Designing a minibinder against the phage gp6-like head-tail connector protein of Clostridium perfringens

Target sequence: MELEEIIELVGAYEEDKNYIKIVKDAVVEELKELIPNFDENKLTSRQKLIMLTFIQHFYDNKELFENNKTYMKTSINSMLIKEMFRSKP

Starting binder sequence: SSGREQLRREQKAEAPKLAEEIKEIARELVRAIRRGDEEAVMEIYRQLANAIFIAILFDKEMGEEFLRVFVEEYERTGSIEEAARALARYI

Backbone model:
Amino acid sequence: MELEEIIELVGAYEEDKNYIKIVKDAVVEELKELIPNFDENKLTSRQKLIMLTFIQHFYDNKELFENNKTYMKTSINSMLIKEMFRSKP
Amino acid sequence: SSGREQLRREQKAEAPKLAEEIKEIARELVRAIRRGDEEAVMEIYRQLANAIFIAILFDKEMGEEFLRVFVEEYERTGSIEEAARALARYI
């Protein structure tokens, strides 16, 4: 999937192109860990939707992404899921 | 933007399939618990948590409802097995 297509579908500004590329690379890396046999060059329609949805999420919530590479690598998805299940009323 | 609307529409259209997958994962969790397969329980529980999180991103109302059903039953019973059964039965 081309970067220009991602920008259009996420509704990102052109000046954010480099940020979107960085976010996409991080999301792809996480998806390789979560989805068996994930191949970013042969995405199913569902995998494209998941990838775009995570990119949209981190574009709309930049503070969740901007802390550091270690935070991003230790599992954007895993950390968020842990917080959801650790929440108490 | 028309791109955002298209993406939103696709997320909403896919959400029912994900909901059925969550129920299936919940049934697998119950089976793993009943057979005492602790390694499978941990892995399937992780898969369930991931699926619910993705569901919340696709359709916030639907995904949060699944989360609520699981958490409320767990708080009521103290049992992961009963919480998973509640998800599996949810309509």
């Amino acid at each position: 999937m081309e970067l220009e297509e991602i920008i259009e579908l996420v509704g990102a500004y052109e000046e954010d192109k480099n940020y979107i590329k960085i976010v996409k690379d991080a999301v792809v890396e996480e998806l390789k860990e979560l989805i068996p046999n994930f191949d970013e060059n042969k995405l199913t329609s569902r995998q494209k939707l998941i990838m775009l949805t995570f990119i949209q999420h981190f574009y709309d919530n930049k503070e969740l992404f901007e802390n550091n590479k270690t935070y991003m690598k230790t599992s954007i998805n895993s950390m968020l899921i842990k917080e959801m299940f650790r929440s108490k009323p | 933007s028309s791109g955002r609307e298209q993406l939103r529409r696709e997320q909403k259209a896919e959400a029912p399939k994900l909901a059925e997958e969550i129920k299936e994962i919940a049934r697998e969790l119950v089976r793993a618990i009943r057979r005492g397969d602790e390694e499978a329980v941990m892995e399937i529980y992780r898969q369930l948590a991931n699926a619910i999180f993705i569901a919340i991103l696709f359709d916030k109302e639907m995904g949060e409802e699944f989360l609520r059903v699981f958490v409320e039953e767990y708080e009521r019973t103290g049992s992961i097995e009963e919480a998973a059964r509640a998800l599996a039965r949810y309509i």

All structures and outcomes here come from a prediction model, and no binding was measured.

1. What does the binder substitution A49Y do? It is predicted to improve binding. In the binder's second helix, alanine rests against target I81, whereas tyrosine meets target N77. The larger ring may cover more of this target helix. A49Y is carried forward.

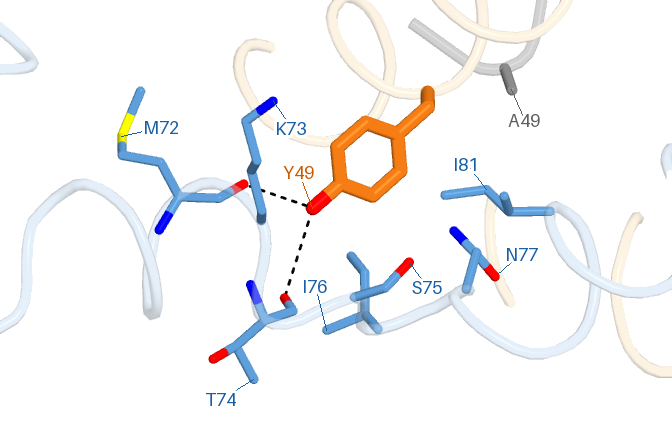
A49Y near target N77 and I81, with the old side chain in gray, the new one in orange and target residues in blue. In every panel, a dashed line is a polar contact in that particular model; the text goes by what most predictions agree on, which may be fewer bonds.

2. How does R4E/Q11D/R46W/I80A compare with the best design so far? Predicted affinity falls sharply, and the model cannot place the mutant reliably. In the binder's first helix, R4 had formed a salt bridge with target D60, and Q11 had hydrogen-bonded to target T53 and Q56. Binder positions 46 and 80 had little or no contact, so the new acids are the likelier culprits.

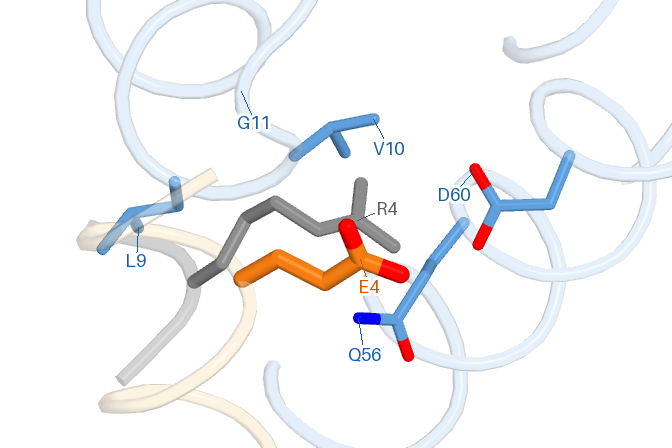
R4E near target V10, G11 and D60, with the mutant overlaid on the earlier pose.

3. What happens with Q11R/E21D/N50F? Predicted affinity is essentially unchanged, and the mutant is not kept. R11 retains the hydrogen bonds and also lies along target L49 and T53, while D21 preserves a salt bridge to target R46. F50 extends asparagine's contact with target L34 to I35 and F54. However, the binder shifts, parting its L7 from target Q56 and its Y45 from target I81, which may cancel the gains.

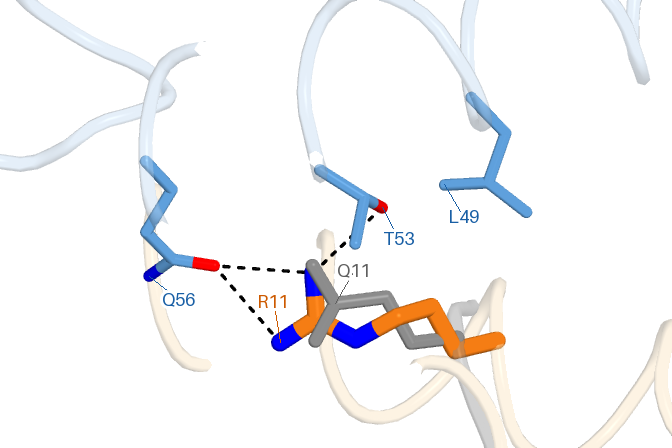
Q11R beside target L49, T53 and Q56.

4. Does Y45I/R46Y/Y74K change anything? The predicted effect is neutral, so the best design so far stands. Binder Y45 had covered target L80, I81 and M84, while isoleucine finds no lasting partner. Binder positions 46 and 74 remain marginal, and the pose moves. The contacts do not explain why these losses cost so little.

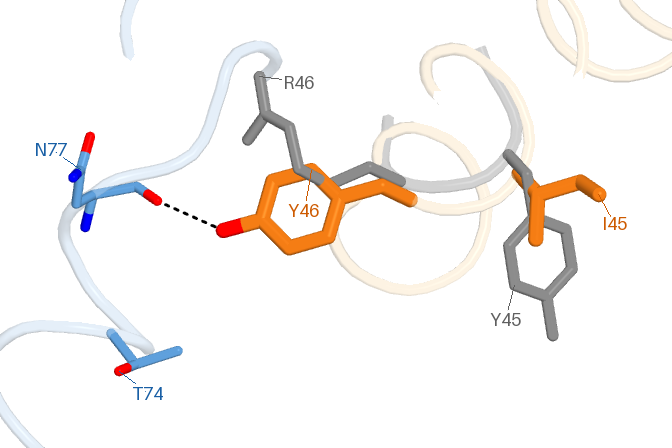
R46Y and Y45I with target T74 and N77, the old binder overlaid on the new pose.

5. How does R4N/L7M/M42V/R46N fare? It is predicted to diminish binding greatly. Shorter, uncharged N4 loses the salt bridge to target D60 and the hydrogen bonds to the backbone of target L9 and V10. M7 keeps leucine's contacts and adds target L9, but V42 loses methionine's contact with target F85, and N46 has no steady partner. Losing R4 is plausibly the main cost.

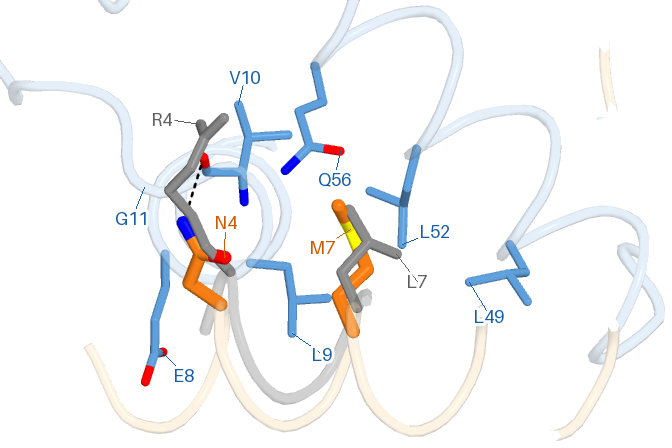
R4N and L7M near target L9, V10, L52 and Q56.

6. What is the effect of L7F/E14N/E38P? This mutant is far less likely to bind, by the model, and has no dependable placement. Binder L7 had fitted against target L52 and Q56, where a ring may be too bulky. Asparagine cannot reproduce binder E14's salt bridge to target R46, and proline could disturb the second helix at the peripheral position 38.

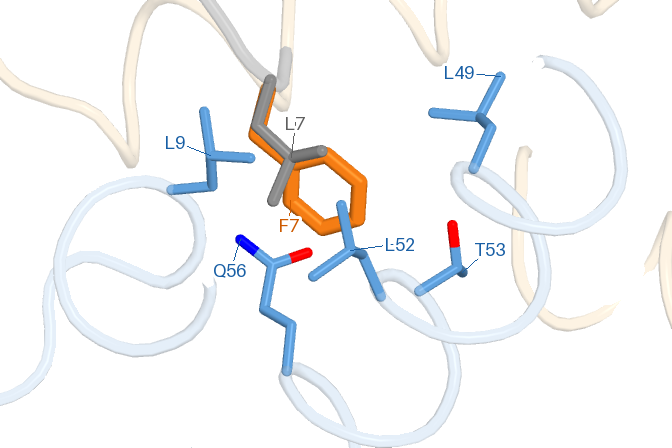
L7F among target L9, L52 and Q56.

7. What comes of E10L/Q11R/N50F/I54V? Predicted affinity rises, and all four substitutions are carried forward. L10 replaces a charged side chain with a hydrophobic one against target L49. R11 also lies against L49 while keeping the hydrogen bonds to target T53 and Q56. F50 spreads over target L31, L34, I35 and F54, an oily patch that should suit it better than asparagine, and V54 keeps isoleucine's contacts with target I50 and F54. Q11R and N50F brought no net gain in mutant 3, so the accompanying substitutions seem to matter.

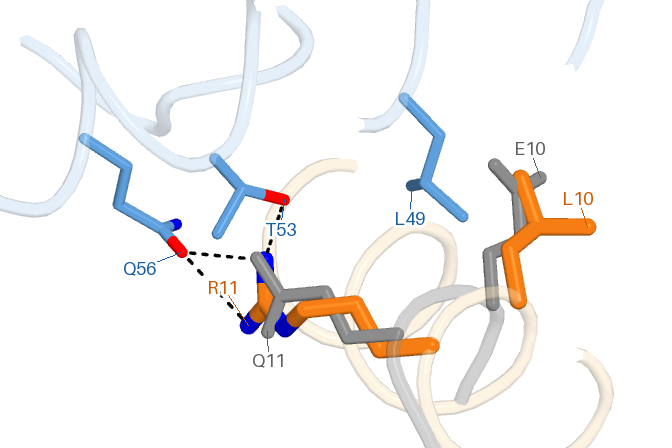
Q11R and E10L beside target L49, T53 and Q56.

8. How does L18W/V54L/L57I/V71L perform? The predicted effect is strongly negative. W18 reaches target R46 and I50, where leucine had hardly any contact. L54 and I57 keep their predecessors' partners, and L71 stays off the interface. Meanwhile, binder R4 loses its backbone hydrogen bond to target L9, and binder E14 no longer nestles against target R46. The bulky tryptophan may displace the first helix, though the cause is uncertain.

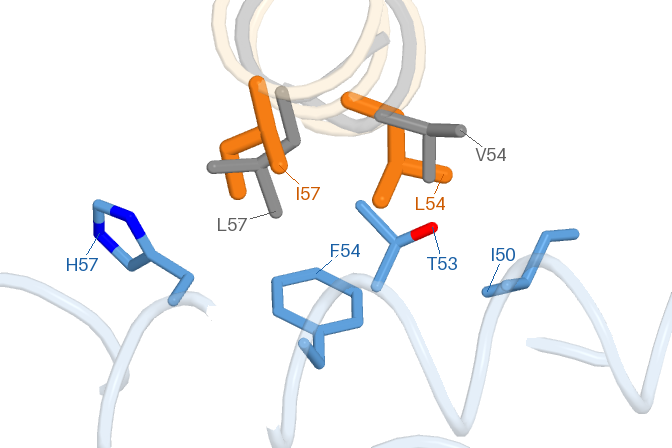
L57I and V54L against target I50, T53, F54 and H57.

9. What does L7S/R46Q/F53L do? It is predicted to impair binding severely, and the model finds no convincing complex. Binder L7 had touched target L9 and L52, a hydrophobic surface poorly suited to small, polar serine. Binder F53 had leaned on target F54, and binder R46 had only brushed target N77. Losing L7 is a reasonable suspect, but it is not tested alone.

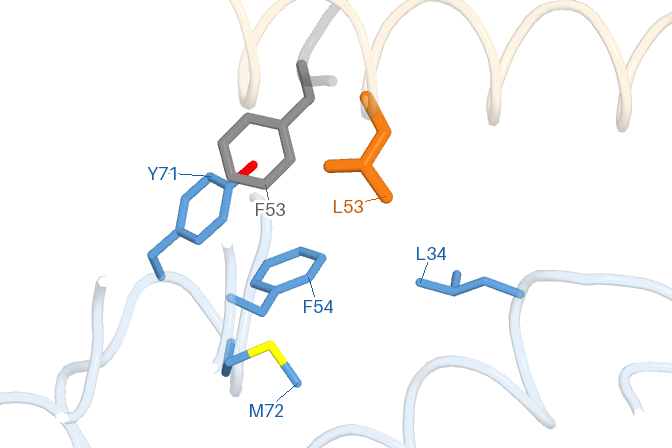
F53L near target L34, F54, Y71 and M72.

10. What about Y45L/I52P/E75Y/I80F? Predicted affinity falls steeply. Binder position 45 trades target I81 and F85 for M84, and position 80, in the fourth helix, trades target F85 for the charged E83. Neither P52 nor Y75 holds a target contact. Proline lacks the backbone NH needed for helical hydrogen bonding, so P52 may distort the second helix, which carries much of the interface.

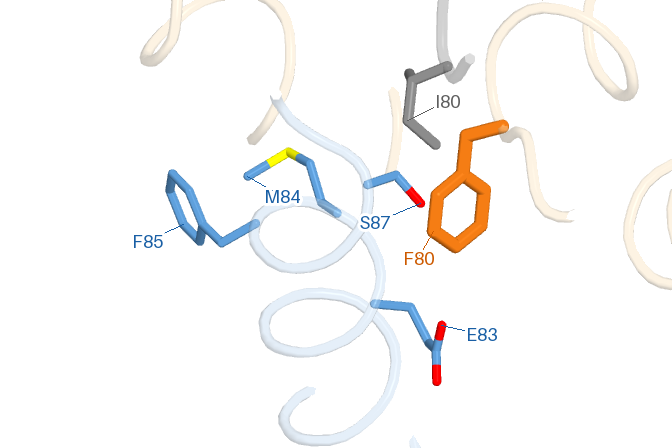
I80F near target E83, M84 and F85.

11. What does R4E do on its own? It makes the binder much less likely to bind, by the model. Glutamate keeps the backbone hydrogen bond to target L9 and still touches V10 and G11. It loses the hydrogen bond to the V10 backbone, however, and puts a negative charge beside target D60, replacing a salt bridge with likely repulsion. This isolates R4's importance and may account for much of the loss in mutants 2 and 5.

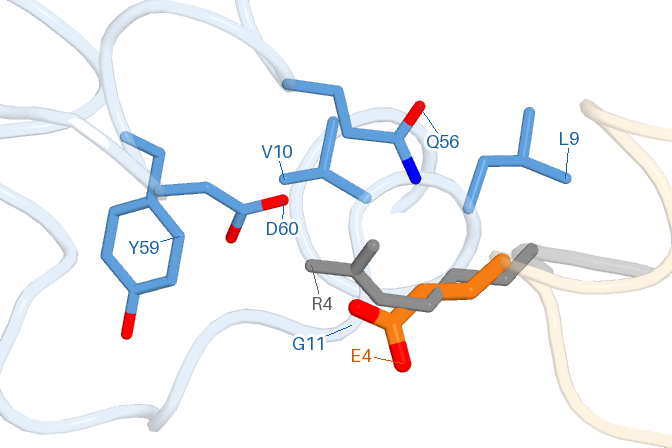
R4E beside target L9, V10, G11 and D60.

12. How does R11L/Y49S/L57N/Y74M turn out? The predicted effect is heavily negative, with no trustworthy pose. Leucine cannot make binder R11's hydrogen bonds to target T53 and Q56. Serine removes the ring that met target N77, L80 and M84, and asparagine puts a polar group where binder L57 lay against target T53, F54 and H57. Binder Y74 had no steady contact. Several losses may be adding up.

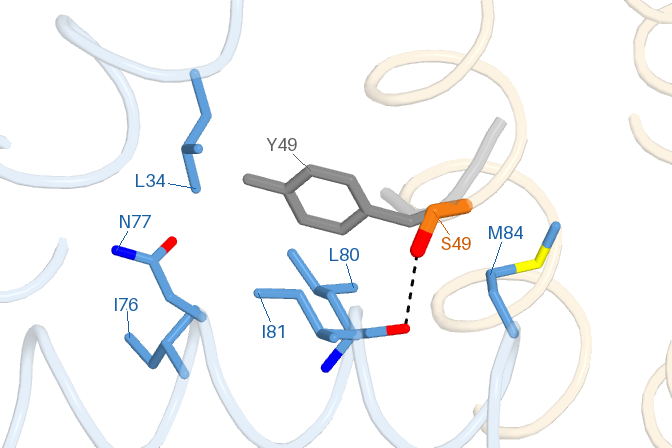
Y49S near target N77, L80 and M84.

13. What follows from R11K/E21Q/L57I? These chemically conservative substitutions are predicted to diminish binding drastically, leaving the binder's placement uncertain. Lysine keeps the charge but may not reproduce arginine's hydrogen bonds to target T53 and Q56. Glutamine gives up the salt bridge to target R46. Isoleucine branches closer to the backbone than leucine and may fit less well against target F54. L57I also appears in mutant 8, but never alone.

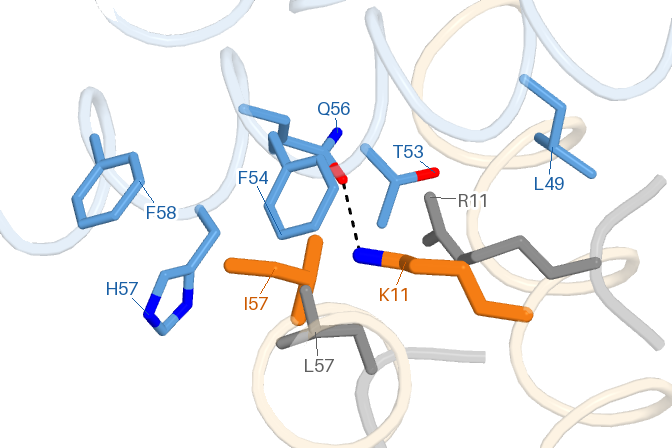
L57I and R11K near target T53, F54, Q56 and H57.

14. What is the result of L7A/E14A/V71A? Predicted affinity falls a long way, and no reliable arrangement emerges. The alanines remove the binder side chains that met target L9 and L52 at position 7, and target R46 and L49 at position 14, salt bridge included. Binder V71 had only grazed target M84, so the damage probably lies in the first helix.

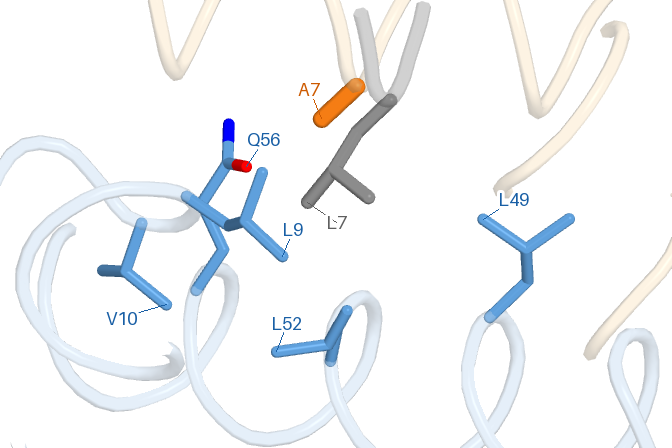
L7A near target L9, L49 and L52.

15. How does G3K/R11Q/E14D/F58L compare? By the model, it is far less likely to bind, and its pose is unresolved. Binder G3 had little contact, and Q11 restores a residue tolerated earlier. Aspartate may be too short to match E14's reach to target R46, while leucine offers less surface than binder F58 did to target L49, I50 and T53. Either could contribute.

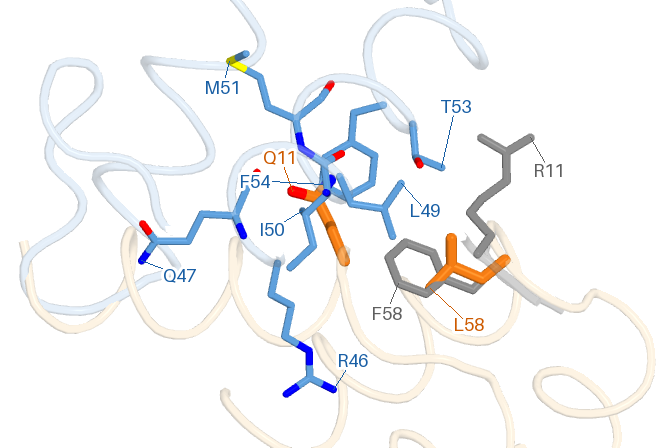
R11Q and F58L near target L49, I50 and T53, with the mutant overlaid on the earlier pose.

16. What happens with R11Q/F50M/V54A/E75L? The mutant is predicted to impair binding greatly. Q11 keeps the hydrogen bonds but no longer lies along target L49 and T53. M50 retains target L34 and F54 but loses L31 and I35, and A54 leaves target I50 and scarcely reaches F54. L75 stays out of contact. The binder shifts, perhaps because the smaller side chains underfill the hydrophobic center of the interface.

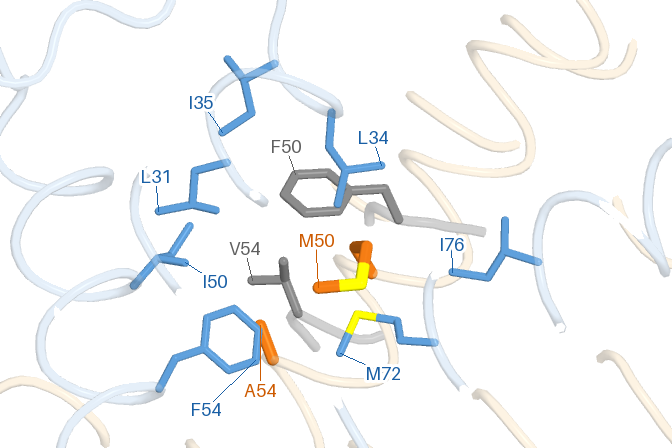
F50M and V54A near target L31, L34, I35, I50 and F54.

17. Does S1R make a difference? Yes, the predicted effect is negative. Serine, at the binder's N-terminus, only skims target E8 and G11, and arginine makes no lasting contact despite the nearby acid. The contacts give no clear reason for the decline.

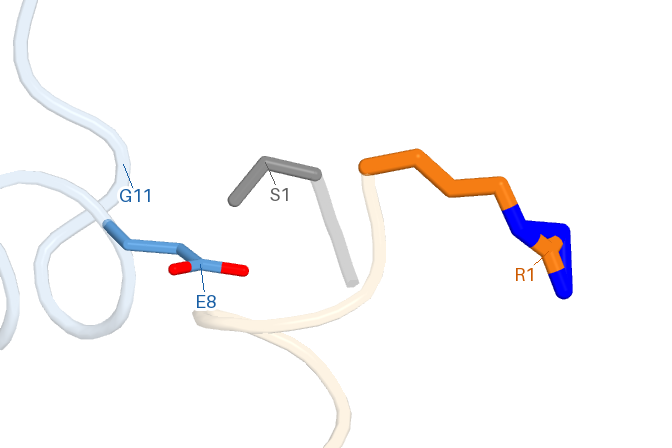
S1R near target E8 and G11.

18. What does Y45I/Y49A/F53Q do? It is predicted to boost binding and becomes the best design so far. Q53 keeps phenylalanine's contact with target F54, adds M72 and I76, and hydrogen-bonds to the backbone of target Y71. A49, which reverses the first substitution, still meets target N77 and L80 but loses M84, while I45 takes up M84 in place of I81 and F85. Glutamine's hydrogen bond and the removal of bulky rings may let the helix settle closer, although none is tested separately. The gain comes despite binder E75 now lying near the like-charged target E83.

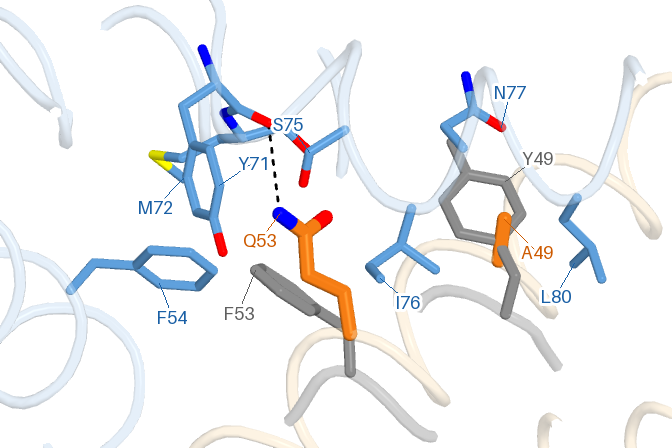
F53Q and Y49A near target F54, Y71, M72, I76, N77 and L80.

19. How does L57W fare? Predicted affinity falls. Tryptophan still touches target T53 and F54 but loses leucine's contact with H57. Binder I45, A49 and Q53 also lose target M84, N77 and F54 respectively, while binder I52 and V71 pick up target L80 and M84. The large ring seems to unsettle the surrounding fit, and L57 stays.

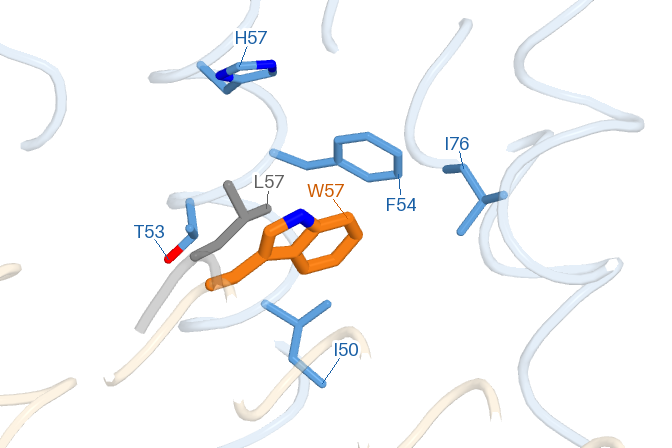
L57W against target T53, F54 and H57.

The best design overall is mutant 18, which carries E10L/Q11R/Y45I/N50F/F53Q/I54V relative to the start. It is predicted to bind far better than the starting design, and the model is confident in its interface.

Final binder sequence: SSGREQLRRLRKAEAPKLAEEIKEIARELVRAIRRGDEEAVMEIIRQLAFAIQVAILFDKEMGEEFLRVFVEEYERTGSIEEAARALARYI

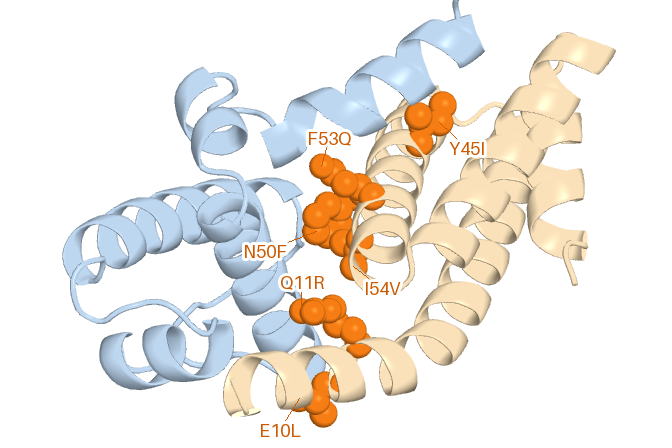
The final complex, with the target in pale blue, the binder in pale orange and the side chains that differ from the start as orange spheres.

What does this target want from a binder? Along the first helix, the predictions favor charged side chains interleaved with hydrophobic ones. The clearest case is arginine at binder position 4, which pairs with target D60. Leucines at 7 and 10 cover target L9, L52 and L49, arginine at 11 hydrogen-bonds to target T53 and Q56, and glutamates at 14 and 21 pair with target R46.

On the second helix, the predictions favor closely fitted hydrophobic side chains around target I50 and F54: phenylalanine at binder positions 50 and 58, valine at 54 and leucine at 57. Glutamine at 53 adds a hydrogen bond to the target backbone, in company with isoleucine at 45 and alanine at 49. Binder L67, F70, Y74 and I80 extend the interface over target M79, L80, M84 and F85.

The predictions most directly disfavor glutamate at binder position 4, tryptophan at 57 and arginine at 1. Evidence from combined substitutions also argues against shrinking L7, altering E14, shrinking F50 and V54 together, or putting proline in the second helix. Context matters too, since tyrosine at 49 improves the prediction for the starting design, yet the best design has alanine there.